Client: The tautomerase family protein from Alphaproteobacteria offers an awkward site: a strand edge with backbone hydrogen bonds to satisfy, beside greasy helix surfaces fringed with charges. How can a 72-residue minibinder cover both?

Target sequence: MFIKETPCLSYHGACDQQSIVVNLSAIESIGYSMPLIDIHVMEAVFSDEEKAQIISETAKAFGKVTGKALQDMTTVRVHEVKSGHWGGADNLWTTQRALELKRGE

Starting binder: SRKVRVSVEEESGGDDDDAEKIRRIASAIADSLLSSLGRSVVVLIRIRIILPDEDDEPRVFTVTFFLLADDS

In silico complex, binder last:
Amino acid sequence: MFIKETPCLSYHGACDQQSIVVNLSAIESIGYSMPLIDIHVMEAVFSDEEKAQIISETAKAFGKVTGKALQDMTTVRVHEVKSGHWGGADNLWTTQRALELKRGE
Amino acid sequence: SRKVRVSVEEESGGDDDDAEKIRRIASAIADSLLSSLGRSVVVLIRIRIILPDEDDEPRVFTVTFFLLADDS
């Protein structure tokens, strides 16, 4: 599947492939234009390898929609939330509960 | 059956065309993570996406993946 066969985020910056390369060399002049994705997961649910995979797959999926240039400029960070420090009015999420869900039913 | 729900919230208001684009990004991320990790994505994951804007003000979107436990 293709994203309309061209990356179309040019309205927010340079769309020209050559202009995109030149603009990377001038990143400091444009400031905070880099995409950032922060991901939160429950502590001790995912291994280090799985967290690296989450980072990689998220950046790639973002690029499938937004284009390779933005994919290459994207930073993804994974944060862990302590067991029991995430929940709603009627329950708290724990590492044990999340691991049960990870194994499936 | 059990499903993963994706919720997208835009912190800057009012533009439905931009919201649709961000929802497609969130869907692509959800699909990729489910495909790569299988049922392990069903645990609670919150994603904040910060994008550049033409006015140099970042636009912030929050994507939250929820496990829908409607069979219990």
């Amino acid at each position: 599947m293709f994203i309309k066969e061209t990356p179309c985020l040019s309205y927010h910056g340079a769309c020209d492939q050559q202009s995109i390369v030149v603009n990377l060399s001038a990143i400091e002049s444009i400031g905070y234009s880099m995409p950032l994705i922060d991901i939160h997961v429950m502590e001790a649910v995912f291994s280090d390898e799985e967290k690296a995979q989450i980072i990689s797959e998220t950046a790639k999926a973002f690029g499938k929609v937004t284009g390779k240039a933005l994919q290459d400029m994207t930073t993804v960070r994974v944060h862990e939330v302590k067991s029991g420090h995430w929940g709603g009015a009627d329950n708290l999420w724990t590492t044990q509960r999340a691991l049960e869900l990870k194994r499936g039913e | 059956s059990r499903k993963v729900r994706v919720s997208v919230e835009e912190e800057s208001g009012g533009d439905d065309d931009d919201a649709e684009k961000i929802r497609r990004i969130a869907s692509a991320i959800a699909d990729s993570l489910l495909s790569s990790l299988g049922r392990s994505v069903v645990v609670l994951i919150r994603i904040r996406i910060i994008l550049p804007d033409e006015d140099d003000e970042p636009r912030v979107f929050t994507v939250t993946f929820f496990l829908l436990a409607d069979d219990s």

Consultant: All structures and outcomes here are computed from modelled interfaces, not measured. The binder starts with its first helix against the target's E57 to T66 stretch and its second strand paired with the target's L36, D38 and H40. Swaps are always in the binder, and each variant is compared with the template, the best design so far.

Client: What impact do R2Y and I49L have on binding strength?

Consultant: Predicted strength is essentially unaffected. Y2 removes a like charge near the target's R97, while strand residue 49 leaves the target's I37 and only grazes P35 and F62.

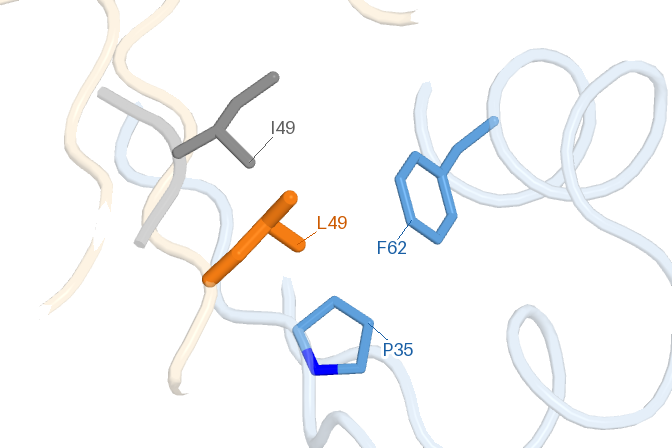
I49L near the target's P35 and F62, with the old side chain gray, the new one orange and target residues blue. The close-ups each come from a single predicted structure, whose polar contacts are dashed; a bond that most other predictions lack is treated as absent in the text.

Client: How does S40I, V43F and L67I fare?

Consultant: About equally, by prediction. These positions give up packing on the target's K102, V45, F46, A98 and L101. The pose shifts and binder L37 reaches the target's E50, perhaps compensating.

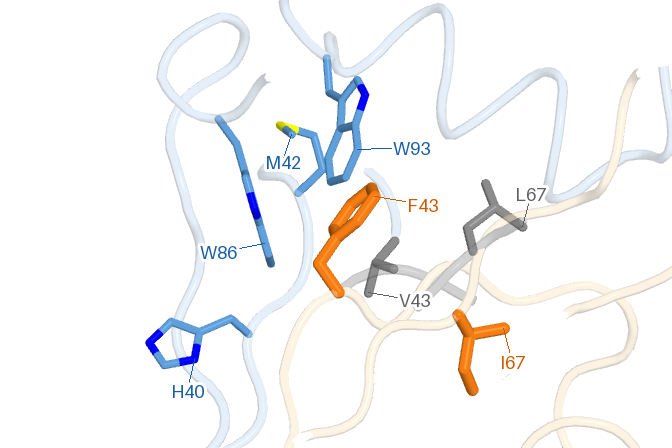
V43F and L67I with the target's H40, M42, W86 and W93.

Client: Do R48N and E54R make a weaker binder?

Consultant: No, predicted binding is much the same. N48 keeps the backbone hydrogen bond to the target's D38, which needs no particular side chain. Loop position 54 has no steady contact with either charge.

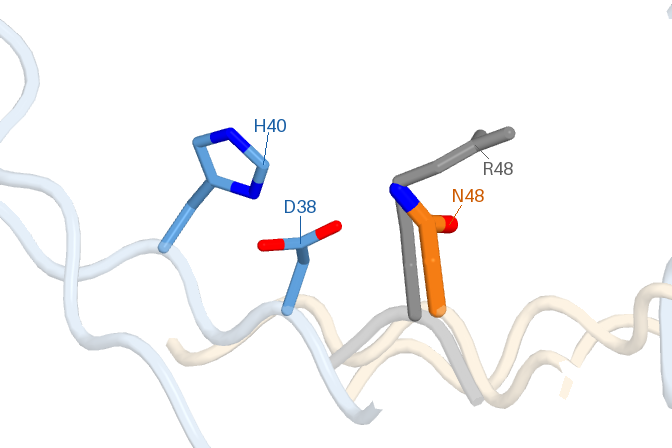
R48N beside the target's D38 and H40.

Client: Are I29Y, R46N and I50W harmful or helpful?

Consultant: Very harmful in the model, which finds no reliable pose. Binder I29 lay against the target's T58 and A61, while 46 and 50 paired with its strand. The large rings may not fit, but no single swap can be blamed.

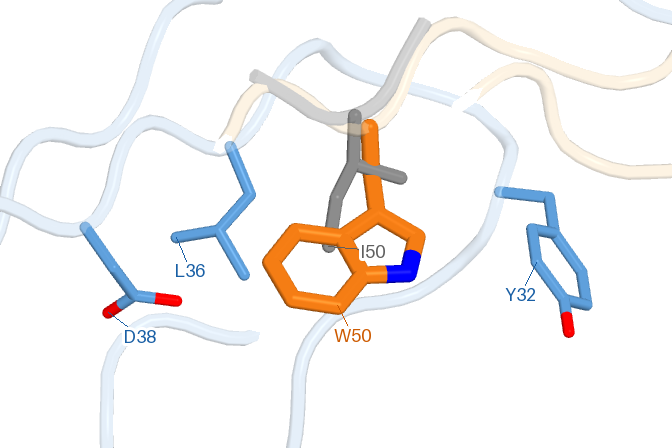
I50W with the target's Y32, L36 and D38.

Client: Could R39K, R46E and I50L weaken the interaction?

Consultant: Unlikely; it is expected to stay similar. E46 keeps the backbone bond to the target's H40 and packing on W86 despite its reversed charge. L50 still pairs with the target's L36, and K39 loses only glancing contacts.

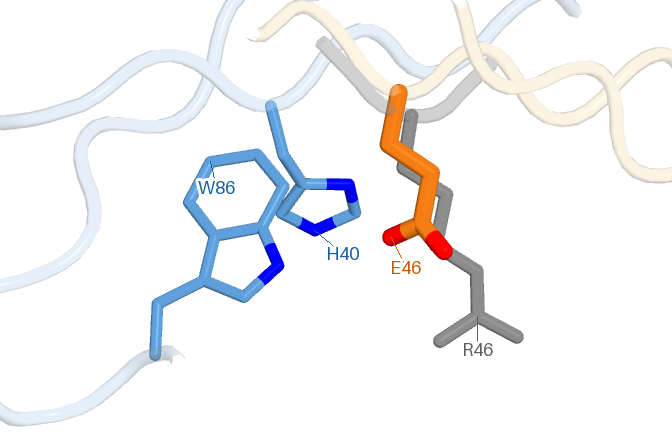
R46E beside the target's H40 and W86.

Client: How would R2K, K21T and I47Y change the interaction?

Consultant: Hardly at all, the prediction says. Strand residue Y47 keeps the target's I39, adds I37 and T58, and hydrogen-bonds to T58, without a net gain. K2 makes no steady contact, and T21 just brushes the target's V65.

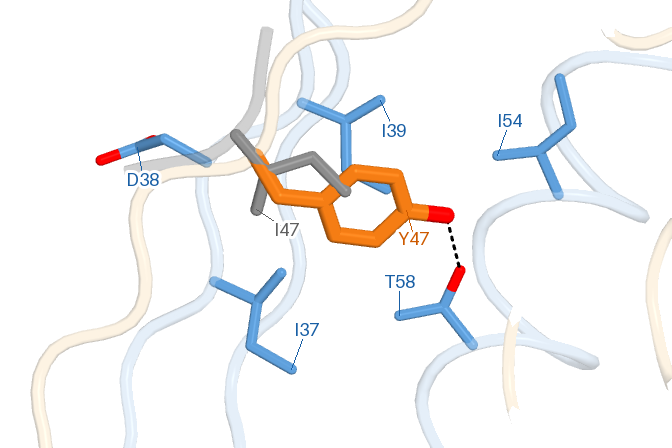
I47Y among the target's I37, D38, I39, I54 and T58.

Client: What is the impact of S36A, R39A and L44D?

Consultant: Computed strength stays about level. A36 loses the hydrogen bond to the target's E57, A39 its faint contacts, and D44 the packing on W93. Backbone bonds to the target's H40 and D38 also go, so the contacts don't readily explain the tie.

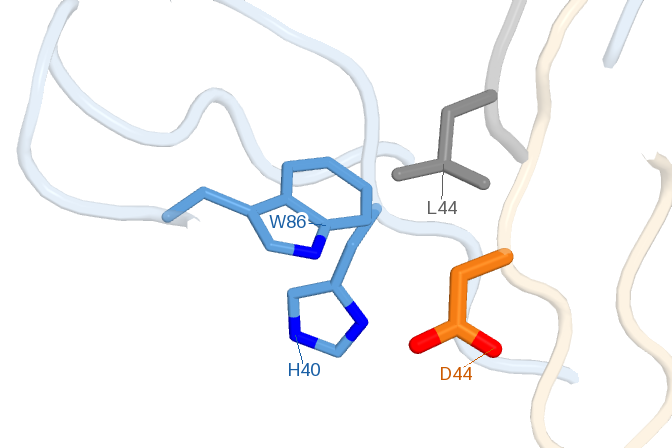
L44D near the target's H40 and W86.

Client: How does R2Q with R46Q compare?

Consultant: It is predicted to fare about equally. Q46 holds the target's H40 and W86 as arginine did, and Q2 removes the like charge near R97. Neither positive charge appears necessary.

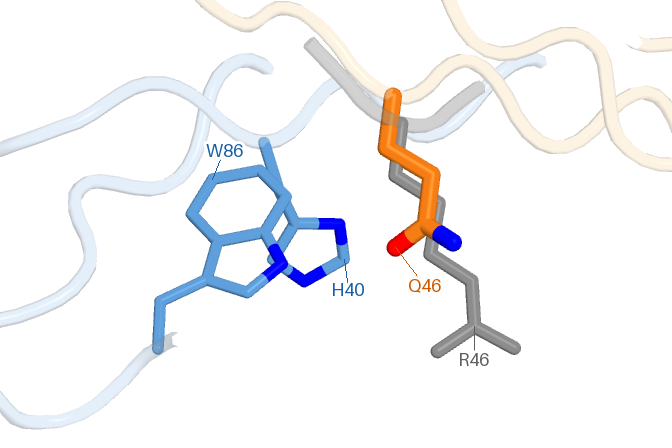
R46Q beside the target's H40 and W86.

Client: Do L33S and R59A make it weaker?

Consultant: Yes, weaker by prediction. Helix residue L33 packed on the target's I54, whereas serine scarcely reaches T58, and packing on E57, W86 and W93 thins elsewhere. Position 59 has no steady contact, so the lost leucine is the likelier cause.

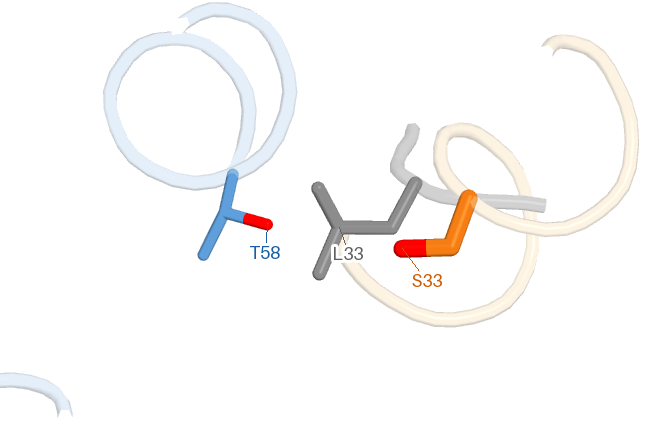
L33S near the target's T58.

Client: Are L33H and D53T harmful or helpful?

Consultant: Harmful, as modelled. H33 still meets the target's I54 and adds a hydrogen bond to T58, while T53 grazes Y32. With both polar replacements of L33 in losing variants, I infer that this spot prefers hydrocarbon.

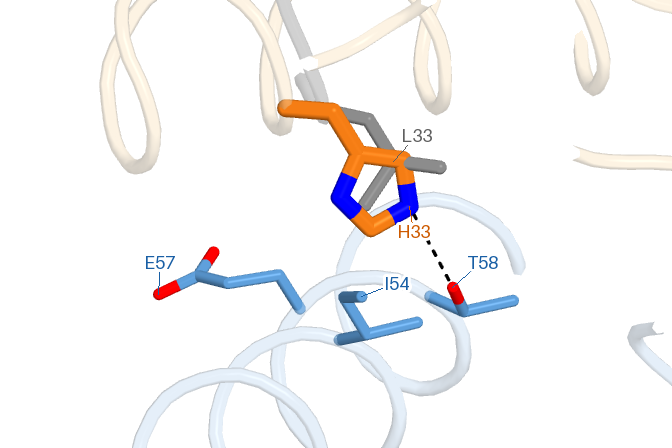
L33H with the target's I54, E57 and T58.

Client: Could S36N, R48Q and I49F weaken it?

Consultant: Unlikely; predicted binding stays similar. N36 adds a hydrogen bond involving the target's Q53, and F49 moves from I37 to P35 and F62. The strand seems to slip: Q48 pairs with the target's L36 instead of D38, and binder 44 takes over H40.

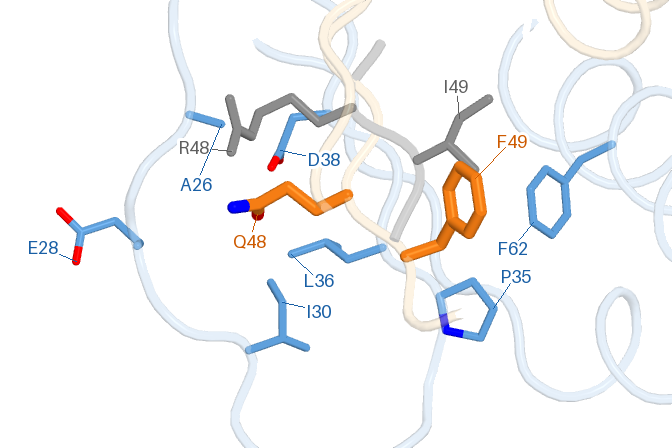
R48Q and I49F with target residues including P35, L36, D38 and F62.

Client: How would R2K and S32P change things?

Consultant: They are predicted to weaken binding, leaving no dependable pose. R2K appeared earlier without harm, so suspicion falls on proline, which can kink the helix and cannot make serine's hydrogen bond to the target's E57.

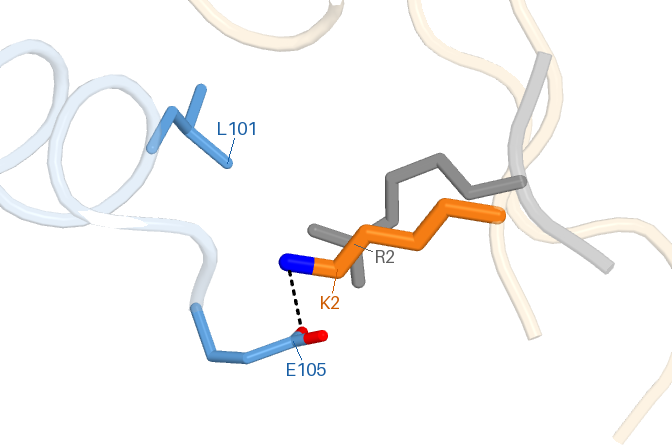
R2K near the target's L101 and E105.

Client: What impact do L44M, I47L and I50A have?

Consultant: Little, on computed strength. M44 still covers the target's W86 and W93, and L47 adds I37 to I39. A50 loses side-chain packing on the target's L36 but keeps the backbone bond, which may be what counts there.

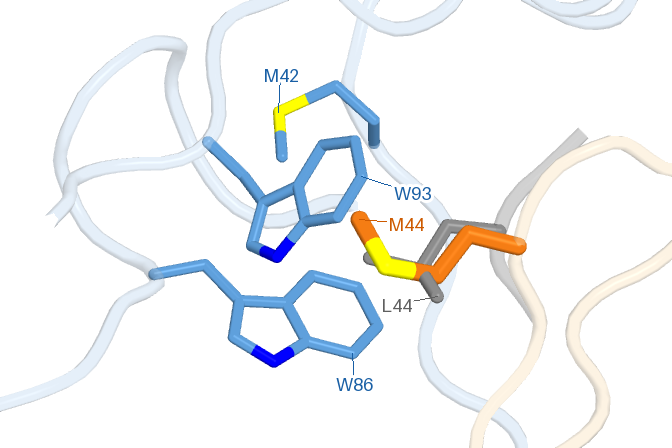
L44M with the target's M42, W86 and W93.

Client: How does E54F with D71N fare?

Consultant: About equally in the model. Both are loop positions without steady target contact before or after, so the new ring has nothing to bury against.

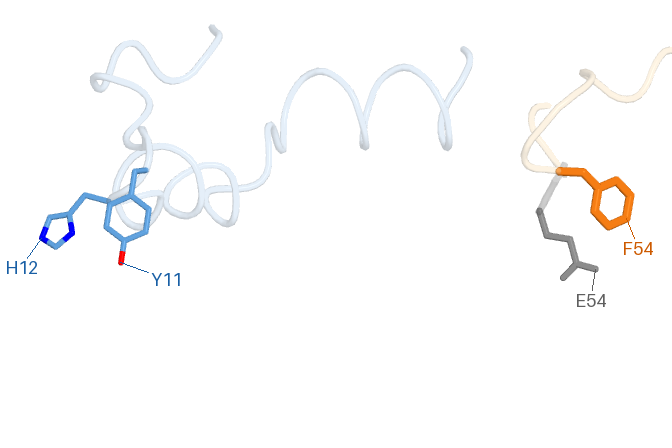
E54F with the target's Y11 and H12.

Client: Do L44P, I45M and I50T make a weaker binder?

Consultant: No, a far stronger one by prediction, and this becomes the template. P44 adds the target's M42 to W86 and W93. M45 packs on the target's V41 and F46, which isoleucine only skimmed, and T50 keeps the backbone bond to L36. Proline may stiffen the loop while flexible methionine settles into the hydrophobic surface, though no swap is tested alone.

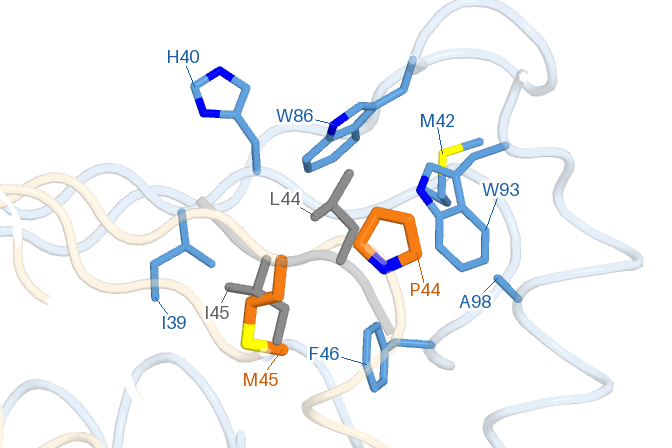
L44P and I45M among target residues including M42, F46, W86 and W93.

Client: Are I29K, S32F and P52R harmful or helpful?

Consultant: Very harmful, by prediction, with no trustworthy pose. Binder I29 packed on the target's T58, S32 bonded to E57, and P52 lay on S33, M34 and P35. Burying a charge or crowding the helix face could each explain it.

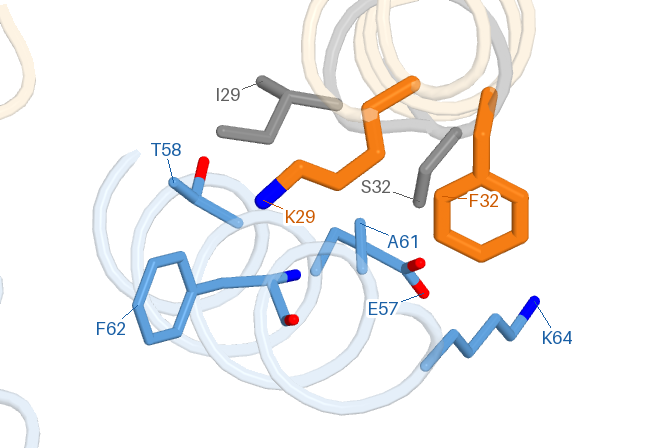
I29K and S32F, laid onto the template's pose, with the target's E57, T58, A61, F62 and K64.

Client: Could L37F and I47V weaken the interaction?

Consultant: Unlikely; they are expected to strengthen it, and both join the template. Helix residue 37 packed only on the target's I54, but the ring spans F46, E50, Q53 and I54. V47 keeps the target's I39, and its smaller size may make room for binder M45, which now also reaches I39 and I54.

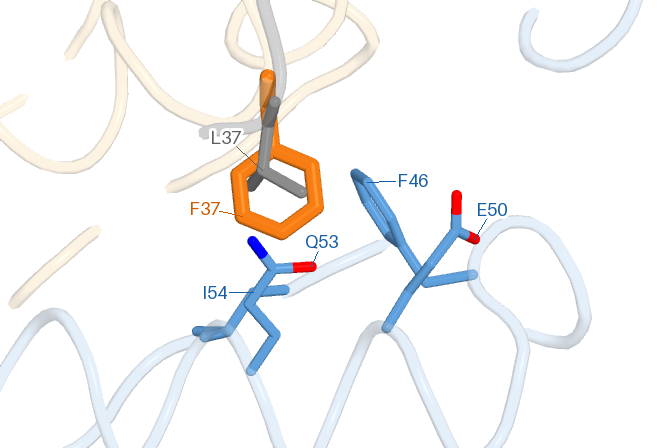
L37F against the target's F46, E50, Q53 and I54.

Client: How would D18E and S40G change it?

Consultant: They would weaken it greatly, the model says. Position 18 has no steady contact either way. G40 loosens its hold on the target's K102, and binder M45 loses I54. S40I lost K102 without penalty on the earlier template, so glycine's flexibility may be the trouble.

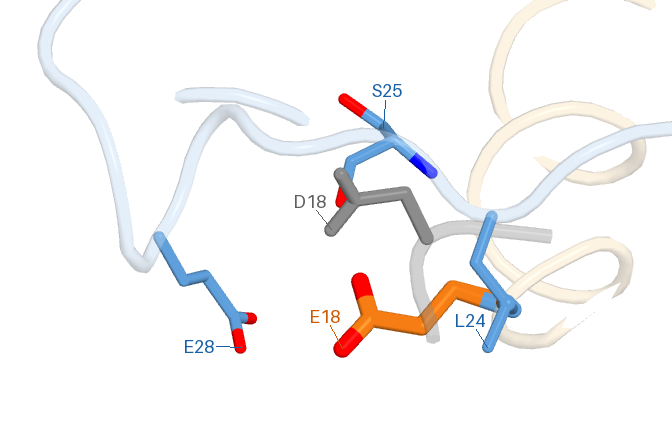
D18E with the target's L24, S25 and E28.

Client: What is the impact of K21L and A28S?

Consultant: Predicted strength is about unchanged, so the template stays. S28 still packs on the target's A61 and adds a hydrogen bond to its backbone, while position 21 remains peripheral.

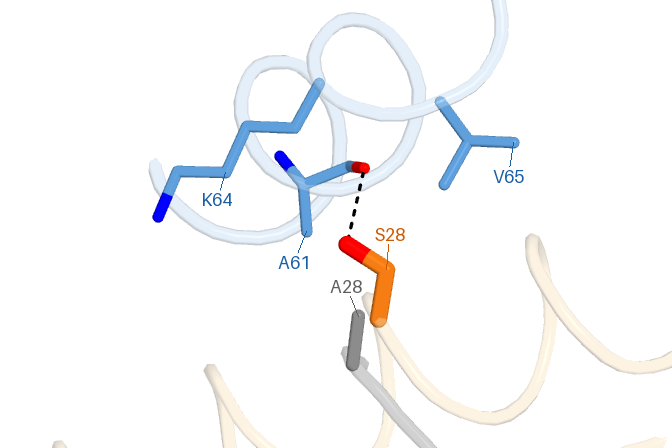
A28S beside the target's A61, K64 and V65.

Client: Which design is best overall?

Consultant: The one carrying L37F, L44P, I45M, I47V and I50T, predicted to bind far better than the start, with a confidently modelled interface.

Final binder: SRKVRVSVEEESGGDDDDAEKIRRIASAIADSLLSSFGRSVVVPMRVRITLPDEDDEPRVFTVTFFLLADDS

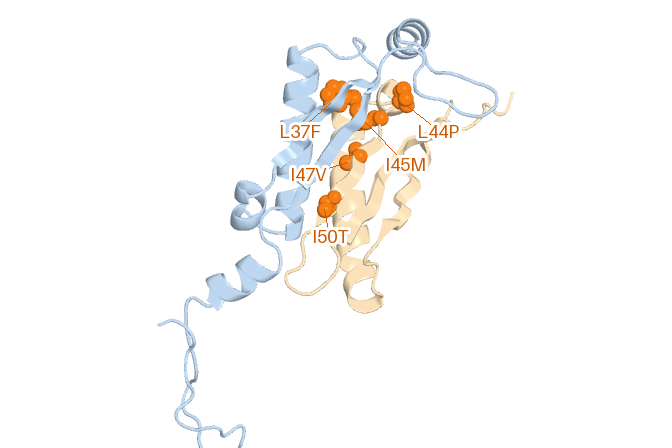
The final complex, with the target pale blue, the binder pale orange and changed side chains as orange spheres.

Client: So what does this target want?

Consultant: The predictions favor filling the hydrophobic patch around the target's I39, V41, F46 and I54, with an aromatic at binder 37, methionine at 45, leucine at 33 and a compact valine at 47. Proline at 44 suits the target's M42, W86 and W93. Binder 46, 48 and 50 pair with the target's strand through their backbones and accept varied side chains. Along the binder's helix, the predictions favor aliphatic residues at 25 and 29 and serine at 32, facing the target's E57.

They disfavor polar residues at 33, proline or bulk at 32, charge or a large ring at 29, glycine at 40 and possibly tryptophan at 50, though each came with other swaps. Added hydrogen bonds and altered outlying charges bring no clear predicted gain.